Minibinder edits against a ChrB C-terminal domain-containing protein

The target is a bacterial ChrB C-terminal domain-containing protein, possibly just one domain of it.

Target sequence: MEDPGAGAHRRGGTRRVGVEGRRSGRRVTGGDAVQWVTRRQIRVNRAATAWLIRRFIDPDATFTFVEPGEVAEVERRTGAVGFDAPGARYPHKDDRGRCSFEALVQEHRPNDPALRELARIVHSADFKEGLAETPEAAGLIAISQGFPLVARDDLHTVERASFLYDALYAFLQRPRP

Starting binder, 63 residues: SPGMTPAERARAFFDAGLALLRMLMREHSEGMSPEEKRRLRERVDEHIRRKHRELEEELRRAQ

Predicted structure:
């Protein structure tokens, strides 16, 4: 038994990972992308969080955008993973004061210094705190509030924002002197 | 010092980000009529002017 406990029940057929076997609102299972759900009219945190999910957590993620009060109910009804909303698995601010982006970074990539720095920037932009310590935050707010002008809907905003967050992440990965 | 004050970094990042927003605006407008492009540019320009004023006011208060 070289598989010390941790892998004892790990099967390729993990029968049901609550949020990963479902699509938005429908009973489509098996082989389907994981459903993620958040509030519509996305801004800084939700755009950043969607980028993080697709790049580092769930490349096949699908996103559903609903009214703020509906996120927790959709989560319960469909098994989708909710973020940046009251009652969601990843709320707008958790018990440690973290936004959804920060919580997901800590859970999935705690040892990535560039993602930790990006999380600080996203936090400051989202809560409008610490501009002096995070000079990127004001620009991030302005760009993110401009996305509705240049995107058809929230999913399109996620797609447009990917260039921004890819570039910022690459910049933050540069070695310091 | 490493070359930039917090205010200078804020302005530099703001300017770079707005250049990105203008680029995305141009991509978004492909296929639009000339009048639709003009209206979009006007809305984006007004957004940018407003955000620039807000940034400068915030930086002035921090002095």
């Amino acid at each position: 038994m070289e598989d010390p406990g941790a892998g004892a029940h790990r099967r390729g057929g993990t029968r049901r990972v609550g949020v990963e076997g479902r699509r938005s609102g429908r009973r489509v299972t098996g082989g389907d992308a994981v459903q993620w759900v958040t509030r519509r009219q996305i801004r800084v945190n939700r755009a950043a969080t969607a980028w993080l999910i697709r790049r580092f957590i769930d490349p096949d993620a699908t996103f559903t955008f609903v009214e703020p009060g509906e996120v927790a109910e959709v989560e319960r009804r469909t098994g989708a993973v909710g973020f940046d909303a009251p009652g969601a698995r990843y709320p707008h601010k958790d018990d440690r004061g973290r936004c959804s982006f920060e919580a997901l970074v800590q859970e999935h990539r705690p040892n990535d210094p560039a993602l930790r720095e990006l999380a600080r920037i996203v936090h400051s932009a989202d809560f409008k705190e610490g501009l002096a310590e995070t000079p990127e935050a004001a620009g991030l707010i302005a760009i993110s509030q401009g996305f509705p002008l240049v995107a058809r809907d929230d999913l399109h905003t996620v797609e447009r924002a990917s260039f921004l967050y890819d570039a910022l992440y690459a910049f933050l990965q540069r070695p310091r002197p | 010092s490493p070359g930039m004050t917090p205010a200078e970094r804020a302005r530099a990042f703001f300017d770079a980000g707005l250049a990105l927003l203008r680029m995305l605006m141009r991509e978004h407008s492909e296929g639009m009529s000339p009048e639709e492009k003009r209206r979009l540019r006007e809305r984006v320009d007004e957004h940018i002017r407003r955000k620039h004023r807000e940034l400068e006011e915030e930086l002035r208060r921090a002095q």

The site is mostly helical, spanning target residues L131 to R152 and R160 to L168, and the binder meets it with two helices. All structures and binding effects here are computational predictions, with no experimental measurements. Each step edits the template, the best design so far.

Step 1. F13N replaces a ring in the binder's first helix that packs against target E136, G139, L140 and L168. The edit is predicted to yield a much looser binder. No reliable pose emerges; a small polar amide probably cannot cover this largely nonpolar patch.

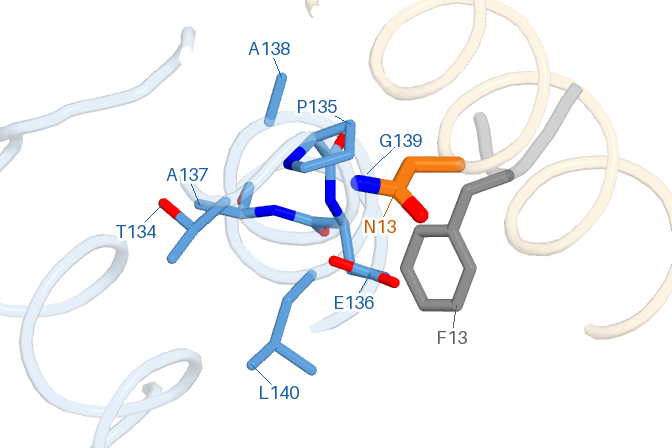
F13N overlaid on the template's pose near target E136, G139 and L140, with the old side chain gray, the new one orange and target residues blue. Each close-up shows one of several predicted models, with close polar atoms joined by dashes; the text counts only contacts that most of the models share.

Step 2. F13I swaps the same ring for a branched aliphatic side chain. The variant shows a predicted loss in affinity. Its pose is also uncertain, but the result suggests that hydrophobicity without phenylalanine's shape and reach is insufficient.

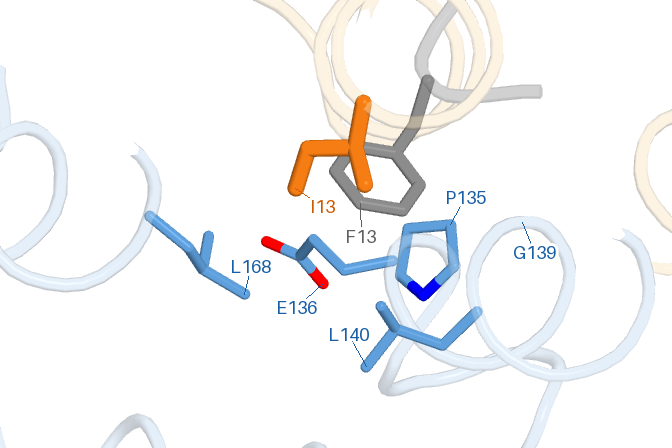
F13I beside target G139, L140 and L168.

Step 3. L24E alters a first-helix leucine lying against target F147 and R160. Modelled binding worsens. The glutamate touches target V150 and forms a salt bridge with R160 but leaves F147, while binder H28 and K51 each lose some packing. The ion pair apparently does not repay putting a charge in a nonpolar spot.

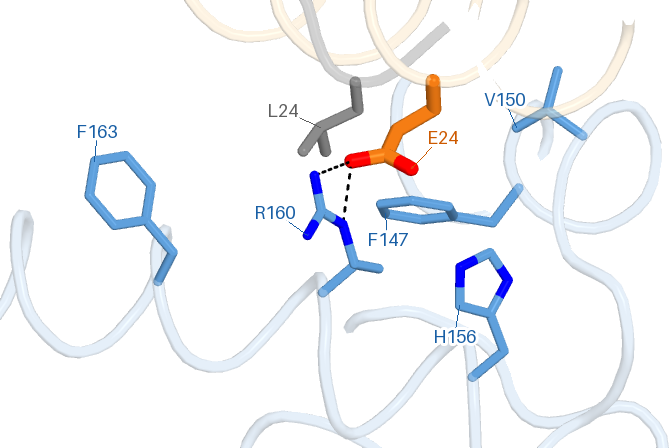
L24E with target F147, V150 and R160.

Step 4. R9G and F14Y change the first helix together, where R9 rests on target P135 and F14 on target G139 and A142. The model leaves affinity lower than before. There is no dependable pose to inspect. Glycine may loosen the helix or the hydroxyl may fit poorly, and the two effects cannot be separated.

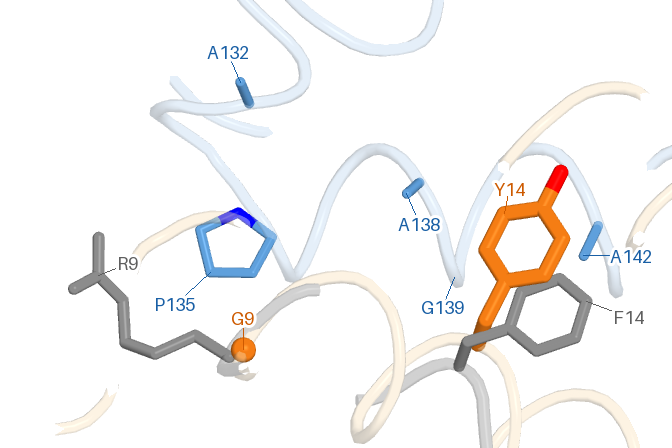
R9G and F14Y near target P135, G139 and A142.

Step 5. K51Y replaces a second-helix lysine that packs on target A142 and Q145 and hydrogen-bonds to Q145. The predicted result is a looser binder. Tyrosine keeps the packing but not the hydrogen bond, a plausible cause. Elsewhere, binder F13 gains target L164 and binder H28 loses target A151.

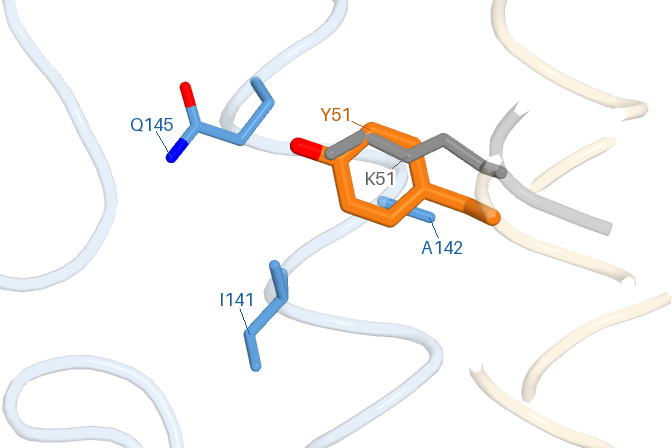
K51Y beside target A142 and Q145.

Step 6. P6R and M25A both fall in the first helix, where P6 grazes target P135 and M25 packs on target V150. The pair brings a computed gain in affinity and enters the template. R6 lies against target A132 and hydrogen-bonds to the backbone of A132 and E133, while A25 scarcely reaches V150. The longer reach at position 6 may help, but neither edit is tested alone.

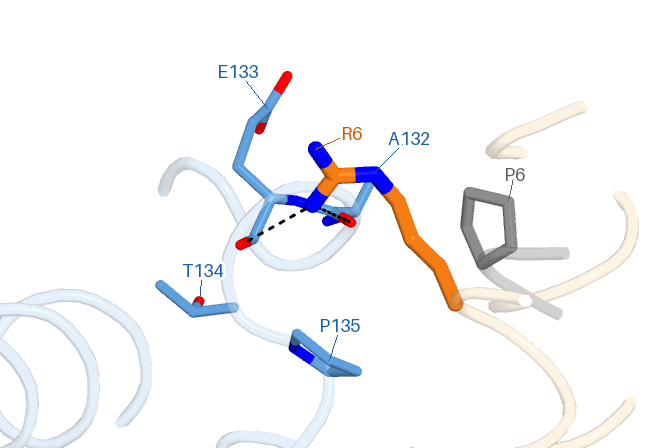
P6R near target A132, E133 and P135.

Step 7. R9H and L21M alter first-helix residues that touch target P135 and target I143 and G146, respectively. Predicted binding holds, and the template stays. H9 keeps P135 and adds a hydrogen bond to target E136; M21 keeps G146 but loses I143. Both may be neutral, or their effects may cancel.

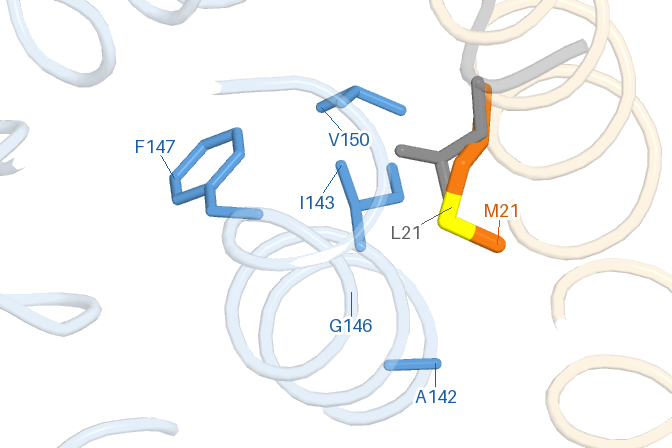
L21M near target I143, G146 and F147.

Step 8. L24V shortens the leucine, which in this template contacts target V150 and R160. The model puts affinity lower than before. Valine keeps both and adds target A151, and nearby binder residues gain contacts, although binder V44 leaves target L149. The contacts do not explain the loss well; valine's weaker preference for helices may contribute.

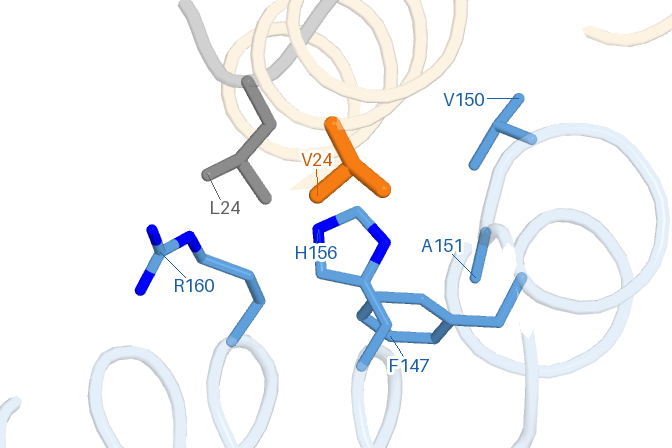
L24V with target V150, A151 and R160.

Step 9. R9S trims the arginine that rests on target P135. It is expected to yield a looser binder. Serine makes no lasting target contact, and binder F13 loses target L140, though binder F14 gains target A138. Position 9 seems to need enough bulk to reach the proline, as histidine has in step 7.

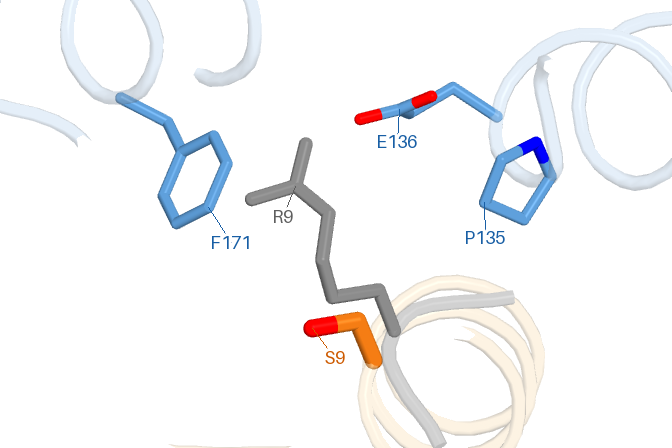
R9S near target P135 and E136.

Step 10. L40I changes a second-helix leucine that only brushes target L149. The variant shows no appreciable change in predicted affinity and is not kept. Isoleucine brushes L149 too, so branching probably matters little at this edge.

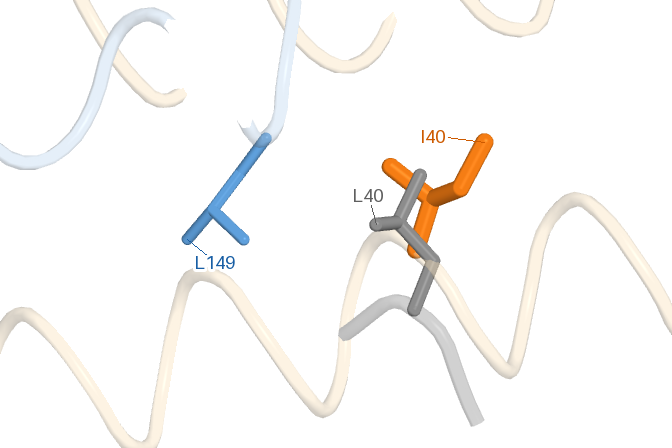
L40I beside target L149.

Step 11. F13Y adds a hydroxyl to the ring now packed among target E136, G139, L140, I143, L164 and L168. Computed binding worsens. Tyrosine touches only target P135 and E136, and contacts shift along both binder helices. The nonpolar patch likely has no place for the hydroxyl, which would push the ring out.

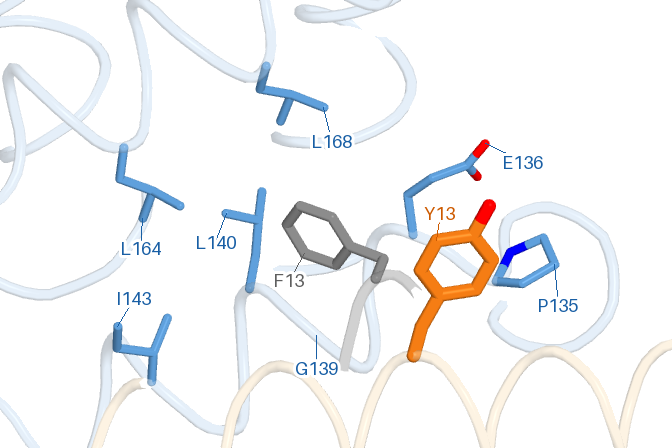
F13Y with target P135, E136, L140 and L168.

Step 12. E27F replaces a first-helix glutamate that forms a salt bridge with target R160. The model suggests affinity falls. The ring hardly touches R160, so it seems to give up one interaction without supplying another.

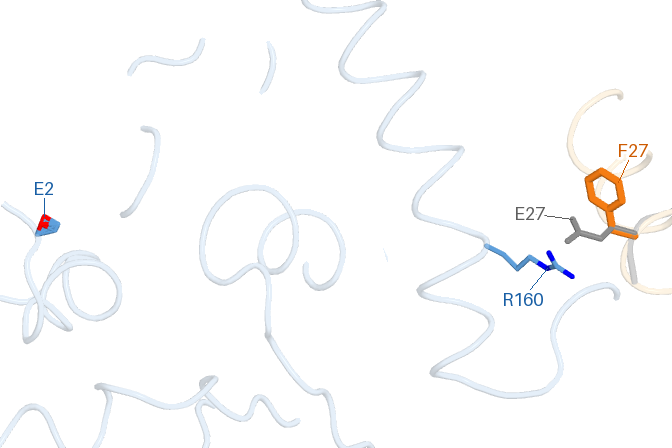
E27F near target R160.

Step 13. R43K edits a second-helix arginine in faint contact with target L149. The predicted binder is equivalent to the template, which stays. Lysine preserves the charge and the faint contact, so the target probably sees little difference.

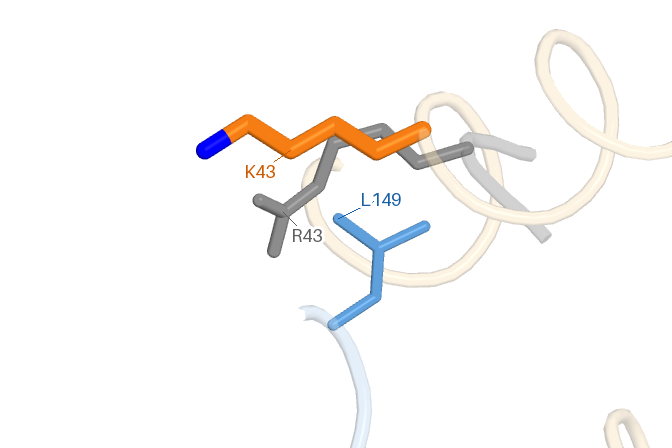
R43K beside target L149.

Step 14. R6M replaces the arginine that packs on target A132 and hydrogen-bonds to the backbone of A132 and E133. Modelled affinity is essentially unchanged, and R6 remains. Methionine packs on target L131 and P135 instead. The hydrogen bonds therefore look dispensable when another long side chain finds nearby packing.

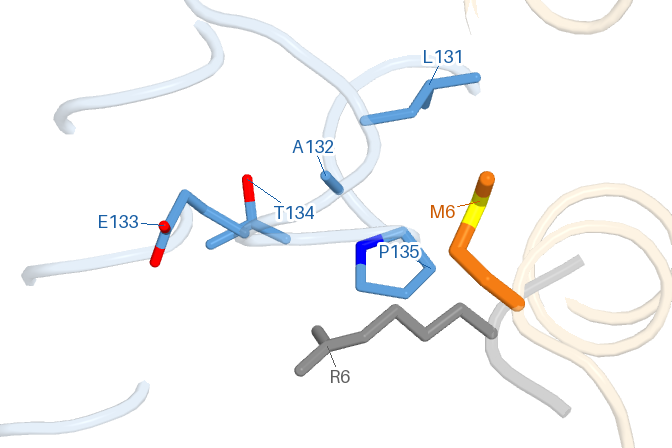
R6M with target L131, A132, E133 and P135.

Step 15. L18M changes a first-helix leucine that just grazes target I143. Predicted binding improves greatly, and the edit joins the template. Methionine packs on target A142 and I143, and binder L20 also gains I143. The longer, unbranched chain probably settles onto nonpolar surface that leucine cannot reach.

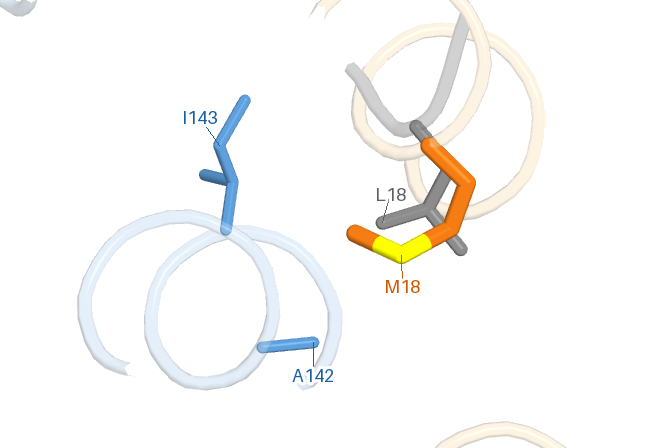
L18M beside target A142 and I143.

Step 16. E27M replaces the glutamate paired with target R160. The model leaves affinity about where it was, so E27 stays. Methionine gives up the salt bridge and packs on target F163. Taken with step 12, this suggests the ion pair is replaceable if the new side chain finds a contact of its own.

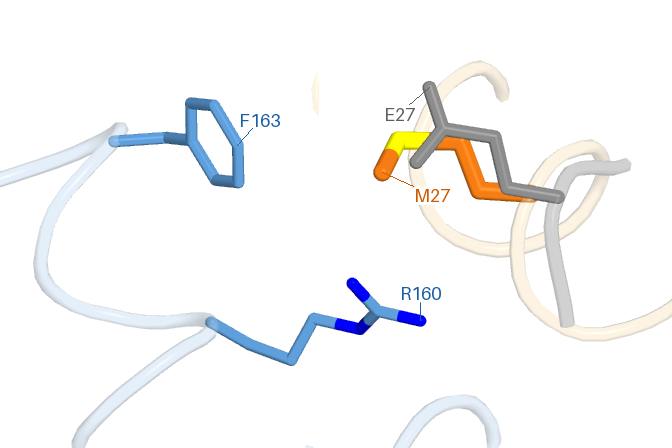
E27M with target R160 and F163.

Step 17. G17A adds a methyl group to a first-helix glycine that scarcely touches target I143. It yields a tighter binder in the prediction and is carried forward. Alanine packs on I143, and binder L21 regains that residue. The methyl likely fills a small gap and may also steady the helix.

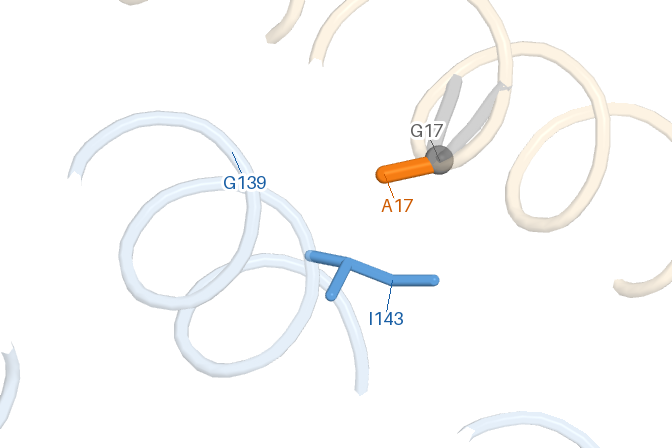
G17A near target G139 and I143.

Step 18. L20K and E58K alter one residue in each helix: L20 packs on target I143, F163 and L164, and E58 lightly touches target L131 and A138. The pair gives a predicted loss in affinity. K20 keeps I143 and F163 but loses L164, and K58 has no stable target contact. A charge among hydrophobic side chains is a likely cost, though neither edit is isolated.

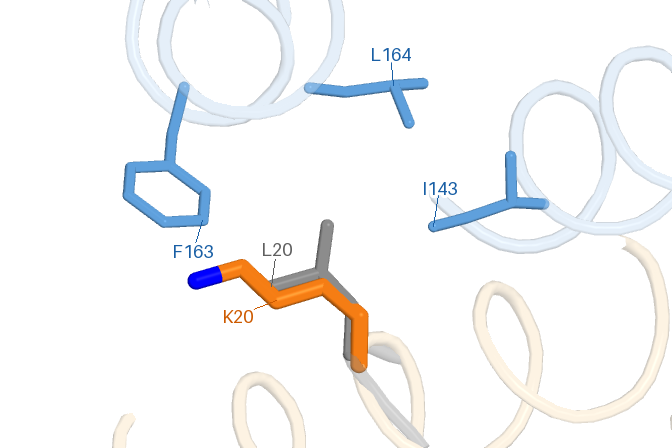
L20K with target I143, F163 and L164.

The best design overall comes from step 17 and carries P6R, G17A, L18M and M25A. Its interface is modelled with confidence, and it is predicted to bind much better than the starting binder.

Final binder: SPGMTRAERARAFFDAAMALLRMLAREHSEGMSPEEKRRLRERVDEHIRRKHRELEEELRRAQ

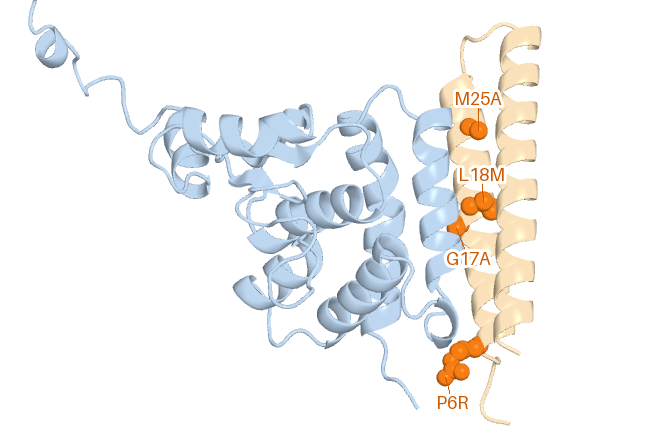
The final complex, with the target pale blue, the binder pale orange and side chains that differ from the start as orange spheres.

The predictions favor a closely fitted nonpolar face on the binder's first helix. Position 13 wants phenylalanine against target G139, L140 and L168, with binder F14 alongside on target G139 and A142. Target I143 favors alanine at binder position 17 and methionine at 18, flanked by L20 and L21. Leucine suits position 24, against target F147, V150 and R160. On the second helix, binder V44 and H47 cover target L149, H47 hydrogen-bonds to the backbone of target A142, and lysine at 51 supplies a hydrogen bond to target Q145.

The edges allow more choice. Binder position 6 takes arginine or methionine, 9 needs enough side chain to reach target P135, and 27 takes glutamate for target R160 or methionine for target F163. Positions 40 and 43 tolerate conservative swaps. The predictions argue against asparagine, isoleucine or tyrosine at 13, glutamate or valine at 24, serine at 9, phenylalanine at 27, tyrosine at 51 and, less certainly, a charge at 20.